# Nanobody substitutions against a bacterial SDR family NAD(P)-dependent oxidoreductase

Target sequence: MNAPSRTAIITGAGSGVGRAAALALHSEGYAVTLAGRREKTLEETATLASSSGERTLVIPTDVTDAGSVRKPV

Starting nanobody, numbered sequentially like the target: QVQLVESGGALVQPGGSLRLSCAASGFTIRNLATRWYRQAPGKEREWVAGMNEDGDLTSYEDSVKGRFTISRDDARNTVYLQMNSLKPEDTAVYYCNVRRGRNYWGQGTQVTVSS

Predicted structure:
Amino acid sequence: MNAPSRTAIITGAGSGVGRAAALALHSEGYAVTLAGRREKTLEETATLASSSGERTLVIPTDVTDAGSVRKPV
Amino acid sequence: QVQLVESGGALVQPGGSLRLSCAASGFTIRNLATRWYRQAPGKEREWVAGMNEDGDLTSYEDSVKGRFTISRDDARNTVYLQMNSLKPEDTAVYYCNVRRGRNYWGQGTQVTVSS
Repeated sequence: MNAPSRTAIITGAGSGVGRAAALALHSEGYAVTLAGRREKTLEETATLASSSGERTLVIPTDVTDAGSVRKPV
Repeated sequence: QVQLVESGGALVQPGGSLRLSCAASGFTIRNLATRWYRQAPGKEREWVAGMNEDGDLTSYEDSVKGRFTISRDDARNTVYLQMNSLKPEDTAVYYCNVRRGRNYWGQGTQVTVSS
């Protein structure tokens, strides 16, 4: 069985207490889903947990119709 | 051009099943995190399921856990969402999402669960 046996979803994972909790759980072997408003800060938490992204998944939860879909670039 | 195209949405009775597909073109989805969101009329778009870059972590919103399964076929450059035991509250437009420098979204596919 190679799938992670311990998983957690952490809200507010982009900073502060949520980031600290995510990092602590990851260091204990958890696979962590990092949820929060700002995707960039969640990505920072994922990088702090593991440079290769092992056992992390970033989930931005504050997506709005106009602001998060099809940027005009 | 980078593009995501969802398909497979349909009208189905409660208890039914559907498989949604999200075909990527213009880039390779291998080693990218992939996610599904949904938006019901009058509601905010909400996260449904996600899979990390190497595919060994999948995660689900509580109301769909055990009923929905995200998967990826790297050879077909496609992400799937298998939806079983569908309920009327699953009615929504379903969107796939990939981040590669920026966020890319598909146009969405309508799932309607009604008797």

All structures and changes in binding described here are predictions, and none has been measured.

## CDR1 and CDR2 at the target strands

Step 1. The predicted effect of A33L+G50M+D56E on binding, judged against the starting design, is a large reduction. Binder A33 and G50 lie in slight contact with target L57, G50 also brushes I59, and binder D56 grazes target P4. The variant has no reliable docked structure. Larger side chains at 33 and 50 may crowd the target strand, though their effects cannot be separated from that of D56E.

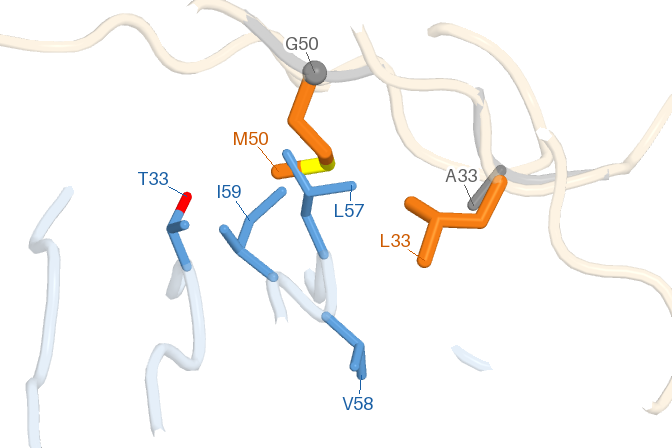
G50M and A33L near target T33, L57, V58 and I59, with the variant overlaid on the earlier pose, old side chains in gray, new ones in orange and target residues in blue. The close-ups each come from a single predicted structure, whose polar contacts are dashed; the description keeps to bonds found in a majority of the models.

Step 2. The R35S+D56G+R102E variant is expected to show much weaker binding than the starting design, which remains the current lead. Binder R35 forms a salt bridge with target E39, hydrogen-bonds to the V58 backbone and rests against I59 and P60, whereas binder D56 and R102 have little or no contact. The variant cannot be placed with confidence. Serine has neither the reach nor the charge of arginine, making R35S a plausible cause.

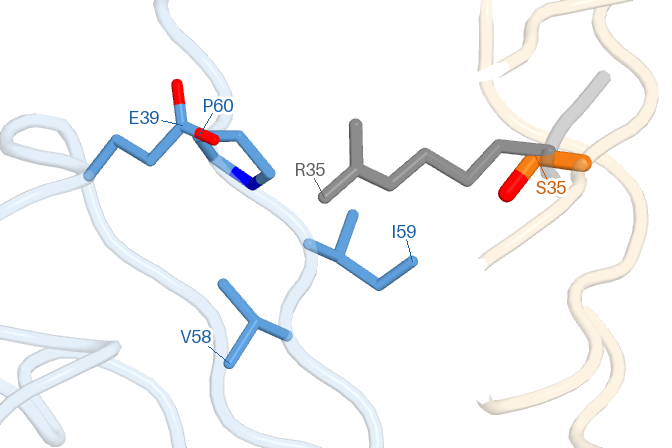
R35S with target E39, V58, I59 and P60.

Step 3. Our calculations indicate that M51F+N52D strongly disfavors complex formation. Binder M51 only skims target L57, while N52 lies against that leucine and hydrogen-bonds to the target T56 backbone. No dependable pose emerges. Aspartate keeps the shape of asparagine but adds a charge and cannot donate a hydrogen bond, which may suit this site poorly. The phenylalanine could also distort CDR2.

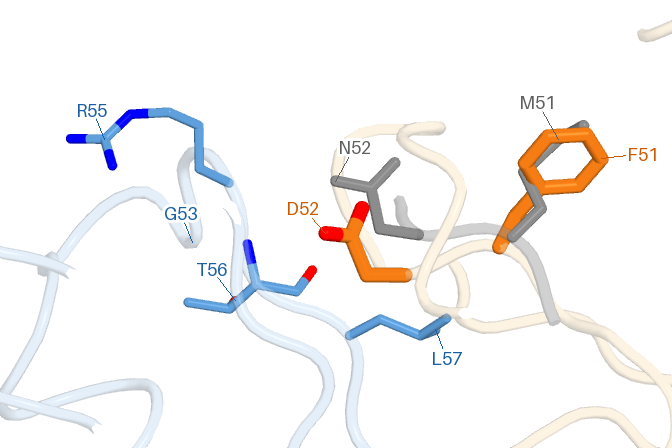
N52D and M51F, overlaid on the earlier pose, near target G53, R55, T56 and L57.

## CDR3, CDR2 and the acidic target helix

Step 4. The R99Y+R102V+N103H variant probably binds less strongly than the current lead, according to the predictions. Binder R99 forms salt bridges with target E39 and E43, while Y99 merely leans on E39. Binder H103 touches target E39, P60 and S68 but lacks the hydrogen bond that N103 makes to E39, and V102 only grazes G67. The added surface contact seemingly fails to compensate for lost charge pairing.

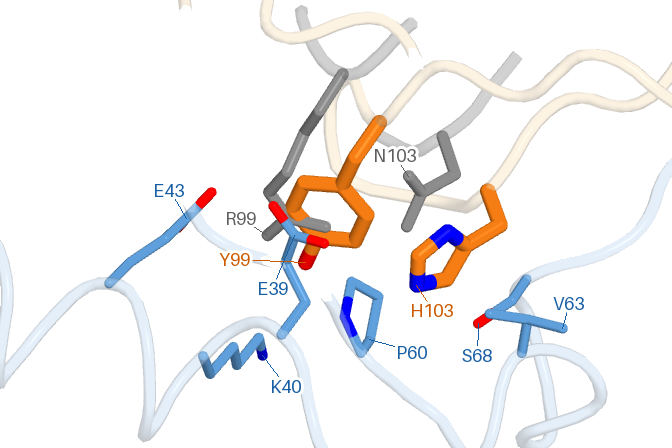
N103H and R99Y with target E39, K40, E43, P60, V63 and S68.

Step 5. The computed effect of G50N+N52G+R102K is a sharp reduction in binding. Binder R102 has no stable contact to lose, and lysine preserves its charge, so suspicion falls on CDR2. Glycine removes the side chain that engages target T56 and L57, and asparagine adds polar bulk beside target L57 and I59. With no credible pose, these explanations remain inferences.

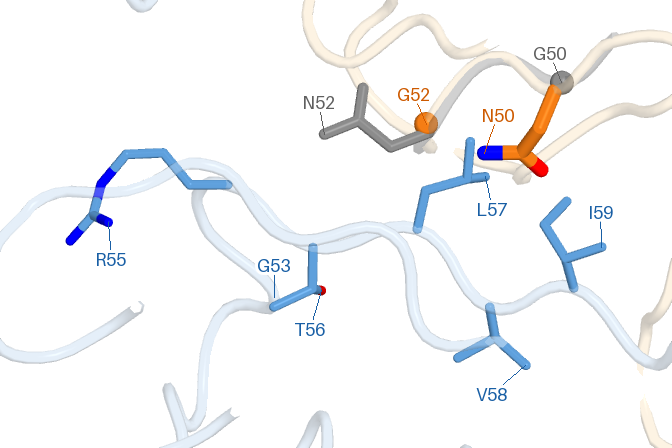
G50N and N52G, overlaid on the earlier pose, near target T56, L57, V58 and I59.

Step 6. The R35K+R99K+N103H variant is expected to bind more strongly than the current lead and replaces it. Binder K99 retains the salt bridges to target E39 and E43, and H103 both hydrogen-bonds to E39 and lies against it. K35 keeps only the I59 contact, giving up those with E39, V58 and P60, so the contacts do not fully explain the gain. N103H also appears in step 4, and the contrast suggests that a positive charge at 99 matters. All three substitutions are carried forward.

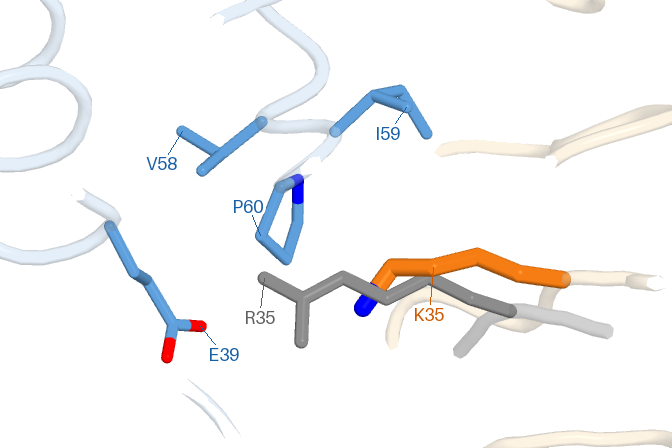
R35K with target E39, V58, I59 and P60.

## CDR2 and neighboring positions across the target sheet

Step 7. Our calculations indicate that N52T+S59M+K99L heavily disfavors association with the target, and they give no trustworthy pose. In the current lead, binder N52 hydrogen-bonds to the target T56 backbone, S59 hydrogen-bonds to target T33, and K99 pairs with E39 and E43. Threonine changes the reach at 52, while methionine and leucine remove the polar groups at 59 and 99. Any of these could account for the result.

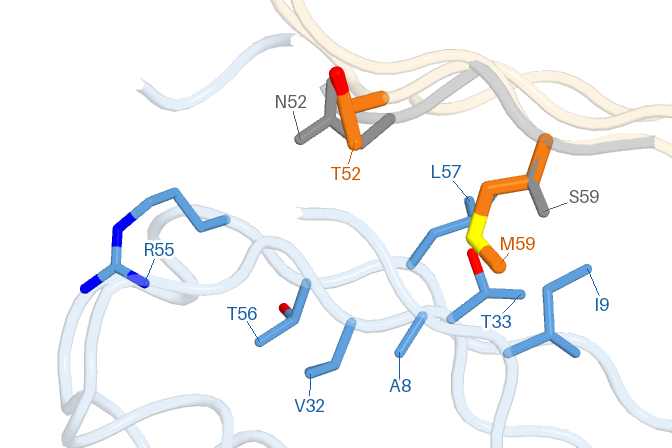
S59M and N52T, overlaid on the earlier pose, near target I9, T33, T56 and L57.

Step 8. The G50N+M51F+S59I variant is predicted to bind far less strongly. Binder G50 and M51 have only marginal contact with target L57, but S59 sits against target T33 and hydrogen-bonds to it. Isoleucine cannot form that side-chain bond, and the other substitutions add bulk at the base of CDR2. The variant's placement is too uncertain to show which matters most.

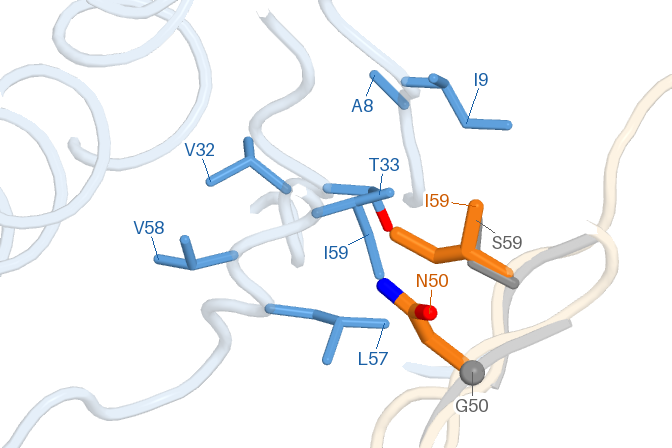
S59I and G50N, overlaid on the earlier pose, near target I9, T33, L57 and I59.

Step 9. The modelled effect of A33L+G50A+N52H on binding is a large reduction, with no well-defined complex. Binder A33, G50 and N52 all border target L57, and each substitution enlarges a side chain. Together they may leave too little room for that leucine, while histidine may also miss the hydrogen bond to the target T56 backbone.

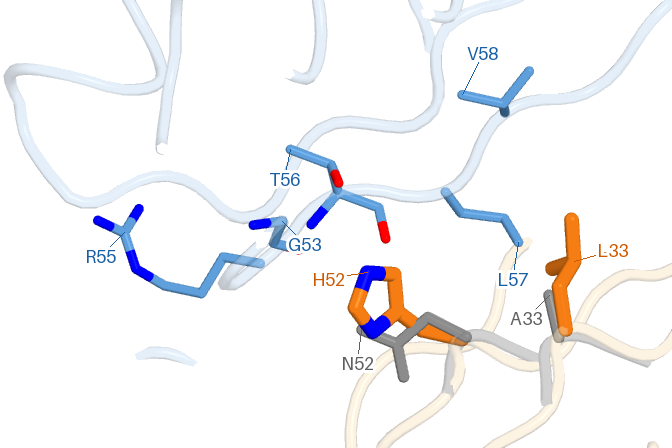
N52H and A33L, overlaid on the earlier pose, near target R55, T56, L57 and V58.

Step 10. The G55Y+K99R variant is expected to show much weaker binding than the current lead. Neither glycine nor tyrosine at binder position 55 holds a steady contact. R99 pairs with target E43 but loses E39, and the binder shifts. Binder K35 gains a salt bridge to target E39 and a hydrogen bond to the V58 backbone but leaves I59, while Y37 trades its P60 and V63 contacts for a hydrogen bond to E39. Arginine at 99 reaches both glutamates in the starting design, so any penalty it carries here likely depends on its neighbors.

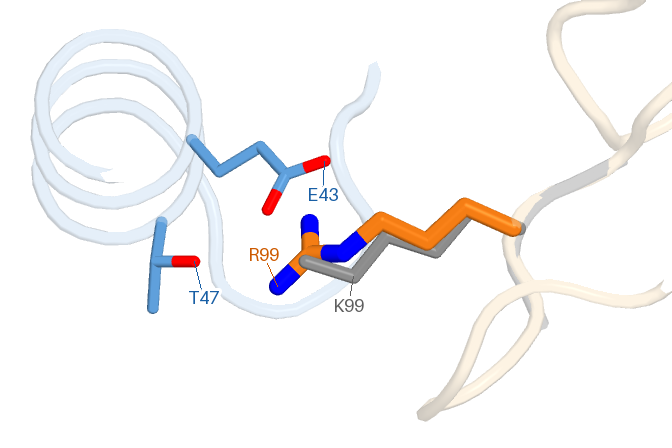
K99R with target E43 and T47, the earlier binder overlaid on the new pose.

Step 11. Our calculations indicate that K35V+N52L+L57M strongly disfavors complex formation. In the current lead, binder K35 contacts target I59, and binder L57 covers target T7, A31, T56 and L57. Valine and methionine would reshape those contacts, and leucine at 52 cannot reproduce the side-chain hydrogen bond to target T56. No reliable pose is available to distinguish these effects.

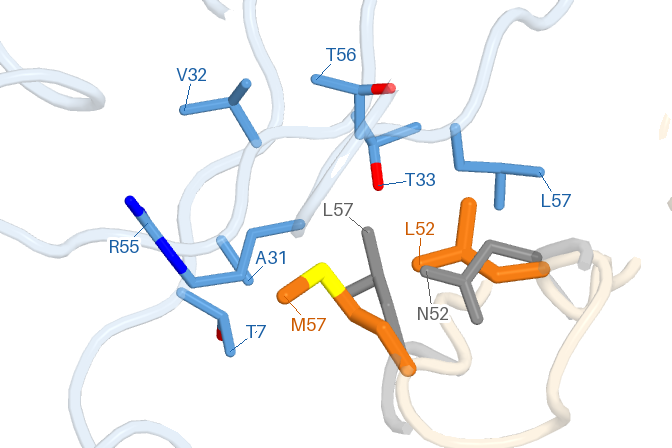
L57M and N52L, overlaid on the earlier pose, near target T7, A31, T56 and L57.

Step 12. The N52L+L57P variant probably binds far less strongly, and the calculations again settle on no binding mode. The polar group at binder position 52 is removed as before. Proline also shortens the side chain that covers target T7 and A31, and it may constrain the CDR2 backbone unfavorably.

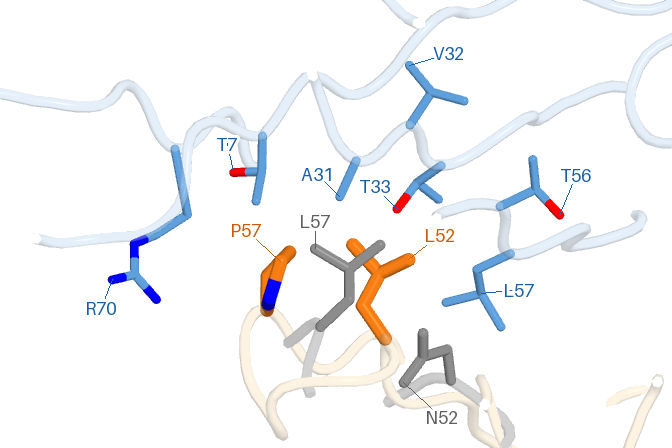
N52L and L57P with target T7, A31, V32, T33, T56 and L57.

Step 13. The predicted effect of L57E+S59N is a steep reduction in binding. Glutamate puts a charge where binder L57 meets a largely nonpolar patch around target A31 and L57. Asparagine can hydrogen-bond but may be too long to replace binder S59 against target T33. The variant lacks a convincing pose, although N52 is intact.

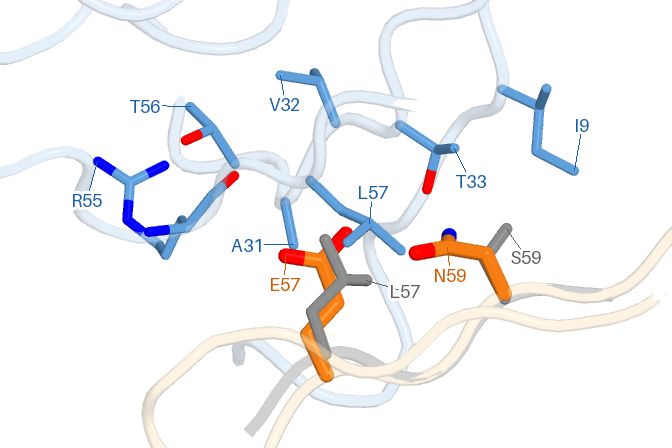
L57E and S59N, overlaid on the earlier pose, near target A31, V32, T33, T56 and L57.

## The CDR2 tip, its flanks and the target loop

Step 14. The T34V+D54K+R100D variant is expected to bind more strongly and becomes the current lead. Binder positions 34 and 100 have no steady contact before or after, whereas K54 reaches target S52, which D54 does not. Binder D56 now lies against target R55 and hydrogen-bonds to its backbone, and K35 gains a hydrogen bond to the V58 backbone. Replacing an acid with a base near target E54 may help CDR2 settle against the loop, but no substitution is tested alone. All three are retained.

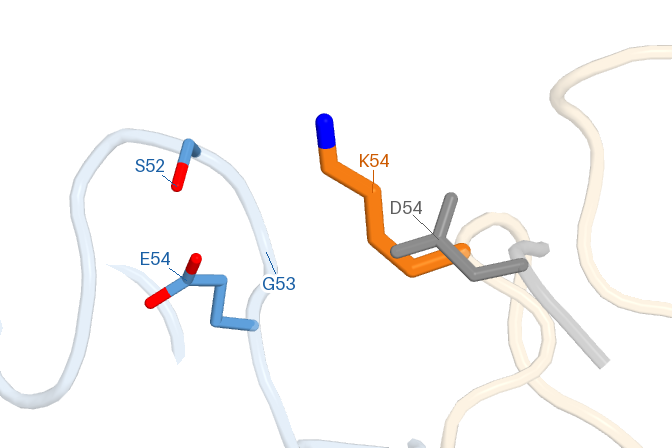
D54K with target S52, G53 and E54.

Step 15. Our calculations indicate that A33W+K54R strongly disfavors complex formation. Binder W33 rests on target V58, whereas alanine only brushes target L57. R54 moves from target S52 to G53 and E54, and binder W105 gains contact with G67. These contacts do not explain the loss, although the bulky indole may strain the fit.

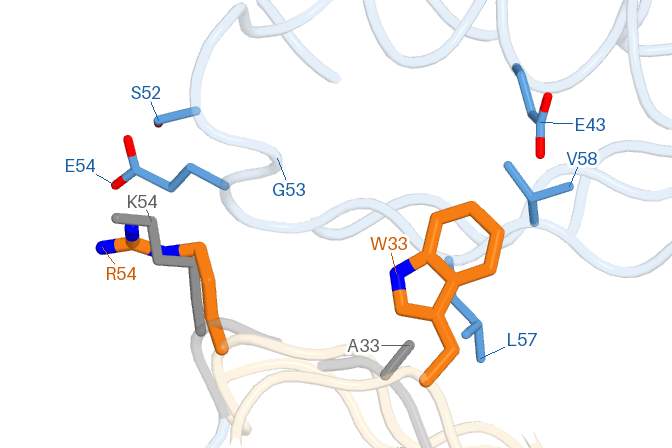
K54R and A33W with target E43, S52, G53, E54, L57 and V58.

Step 16. The G55Y+T58I variant probably binds more strongly, as modelled, and both substitutions enter the current lead. Neither position touches the target steadily before or after. Binder K54, however, extends its contact from target S52 to G53 and E54, suggesting an indirect effect on the shape of CDR2. The presence of G55Y here points toward K99R as the liability in step 10, though the backgrounds differ.

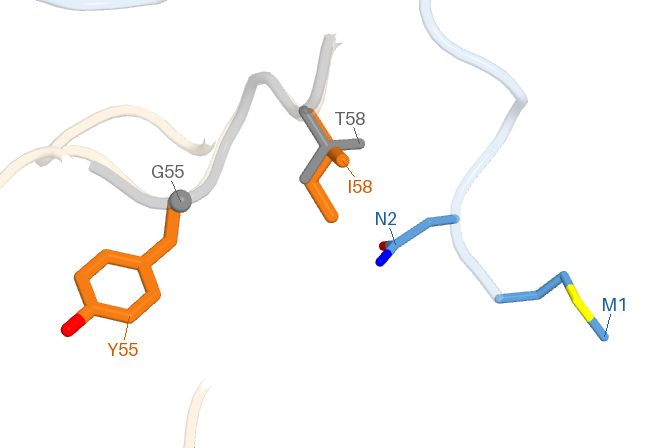
G55Y and T58I with target M1 and N2.

Step 17. The computed effect of A33N+S59G on binding is a large reduction, and the binder adopts a different pose. Binder N33 hydrogen-bonds to the target T56 backbone and lies against target L57, which alanine only grazes. G59 loses the hold of serine on target T33 and only skims target L57. The new hydrogen bond apparently cannot make up for the altered arrangement.

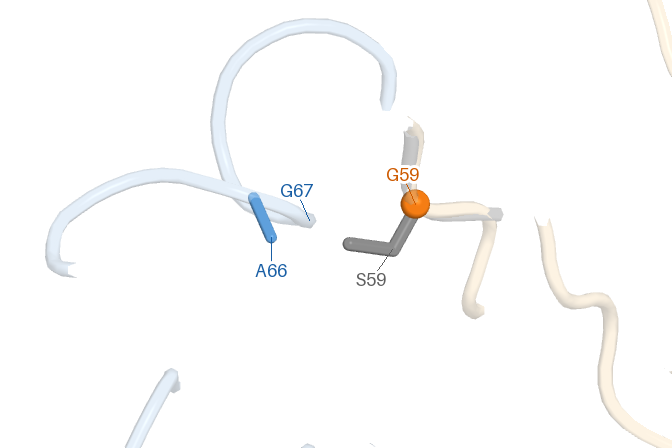
S59G with target A66 and G67, the earlier binder overlaid on the new pose.

Step 18. The D56T+L57I variant is expected to show weaker binding than the current lead. Threonine at binder position 56 preserves the contact and backbone hydrogen bond with target R55. Binder I57 keeps target A31, V32 and L57 but loses T7 and T56, and K54 loses target E54. New contacts from binder N52 to the target G53 backbone and from binder I58 to target M1 do not appear to compensate. Isoleucine branches closer to the backbone than leucine and may cover this patch less fully.

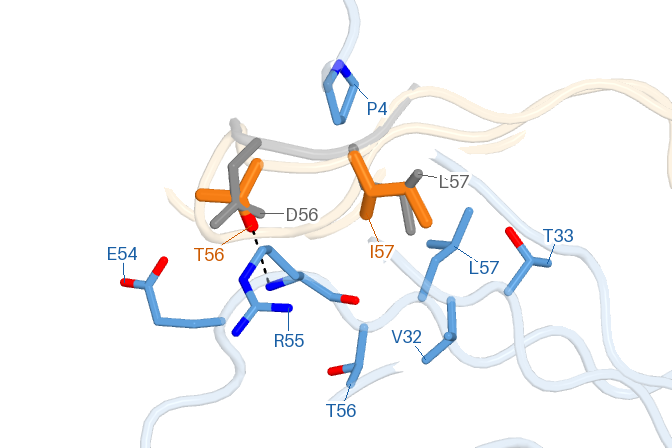
L57I and D56T with target V32, T33, E54, R55, T56 and L57.

Step 19. Our calculations indicate that K35G+G50T+S59A heavily disfavors complex formation, leaving no dependable pose. Glycine removes the binder side chain that engages target V58 and I59, and alanine removes the hydroxyl that bonds to target T33. Threonine at 50 adds bulk beside target L57. Each is a plausible contributor.

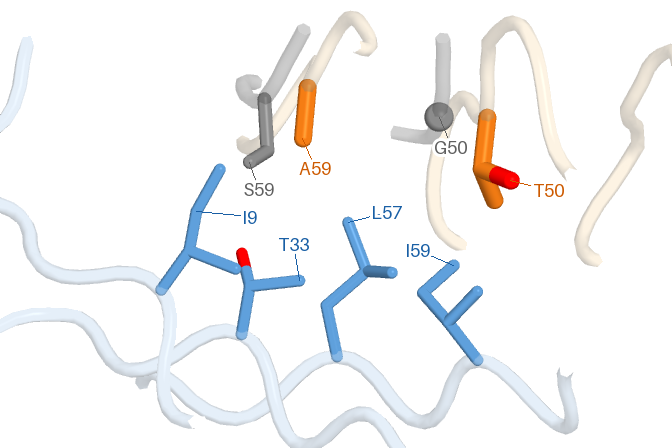
S59A and G50T with target I9, T33, L57 and I59.

## The resulting interface

The best design is the lead from step 16, carrying T34V+R35K+D54K+G55Y+T58I+R99K+R100D+N103H. It is predicted to bind much more strongly than the starting nanobody, and its interface is modelled with confidence.

Final sequence: QVQLVESGGALVQPGGSLRLSCAASGFTIRNLAVKWYRQAPGKEREWVAGMNEKYDLISYEDSVKGRFTISRDDARNTVYLQMNSLKPEDTAVYYCNVKDGRHYWGQGTQVTVSS

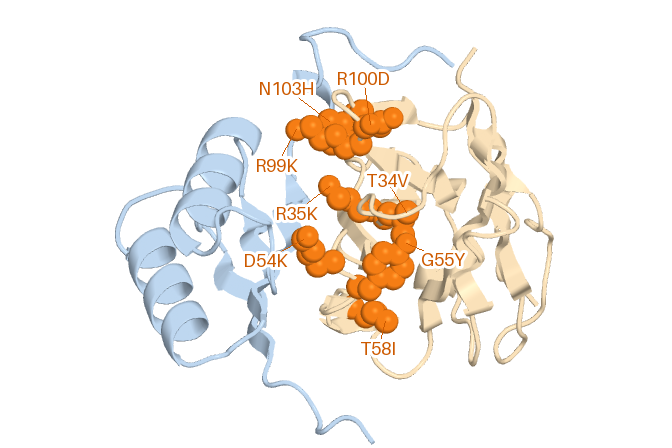
The whole final complex, with the target in pale blue, the binder in pale orange and side chains that differ from the start as orange spheres.

Because substitutions are always combined, preferences at single positions are inferences. Along the target sheet, the predictions favor binder N52 for the T56 backbone, binder L57 for the patch of T7, A31, V32, T56 and L57, and the small hydroxyl side chain of S59 for T33. They also favor a long basic residue at 35, finally lysine, to reach target V58 and I59. Framework residues, left unvaried, extend the interface: binder W47 covers target I9, T33 and I59, Y37 hydrogen-bonds to the P60 backbone, and Y37, R45 and W105 surround V63.

At the acidic helix, the predictions favor binder K99 for target E39 and E43, with H103 hydrogen-bonding to E39. At the target loop from S52 to R55, they favor binder K54 and a polar residue at 56, with Y55 and I58 possibly providing indirect support.

The predictions argue against enlarging binder A33 or G50, replacing N52, L57 or S59, shortening the side chain at 35, or removing the positive charge at 99. Every variant containing one of these changes is computed to bind less strongly than the lead from which it derives.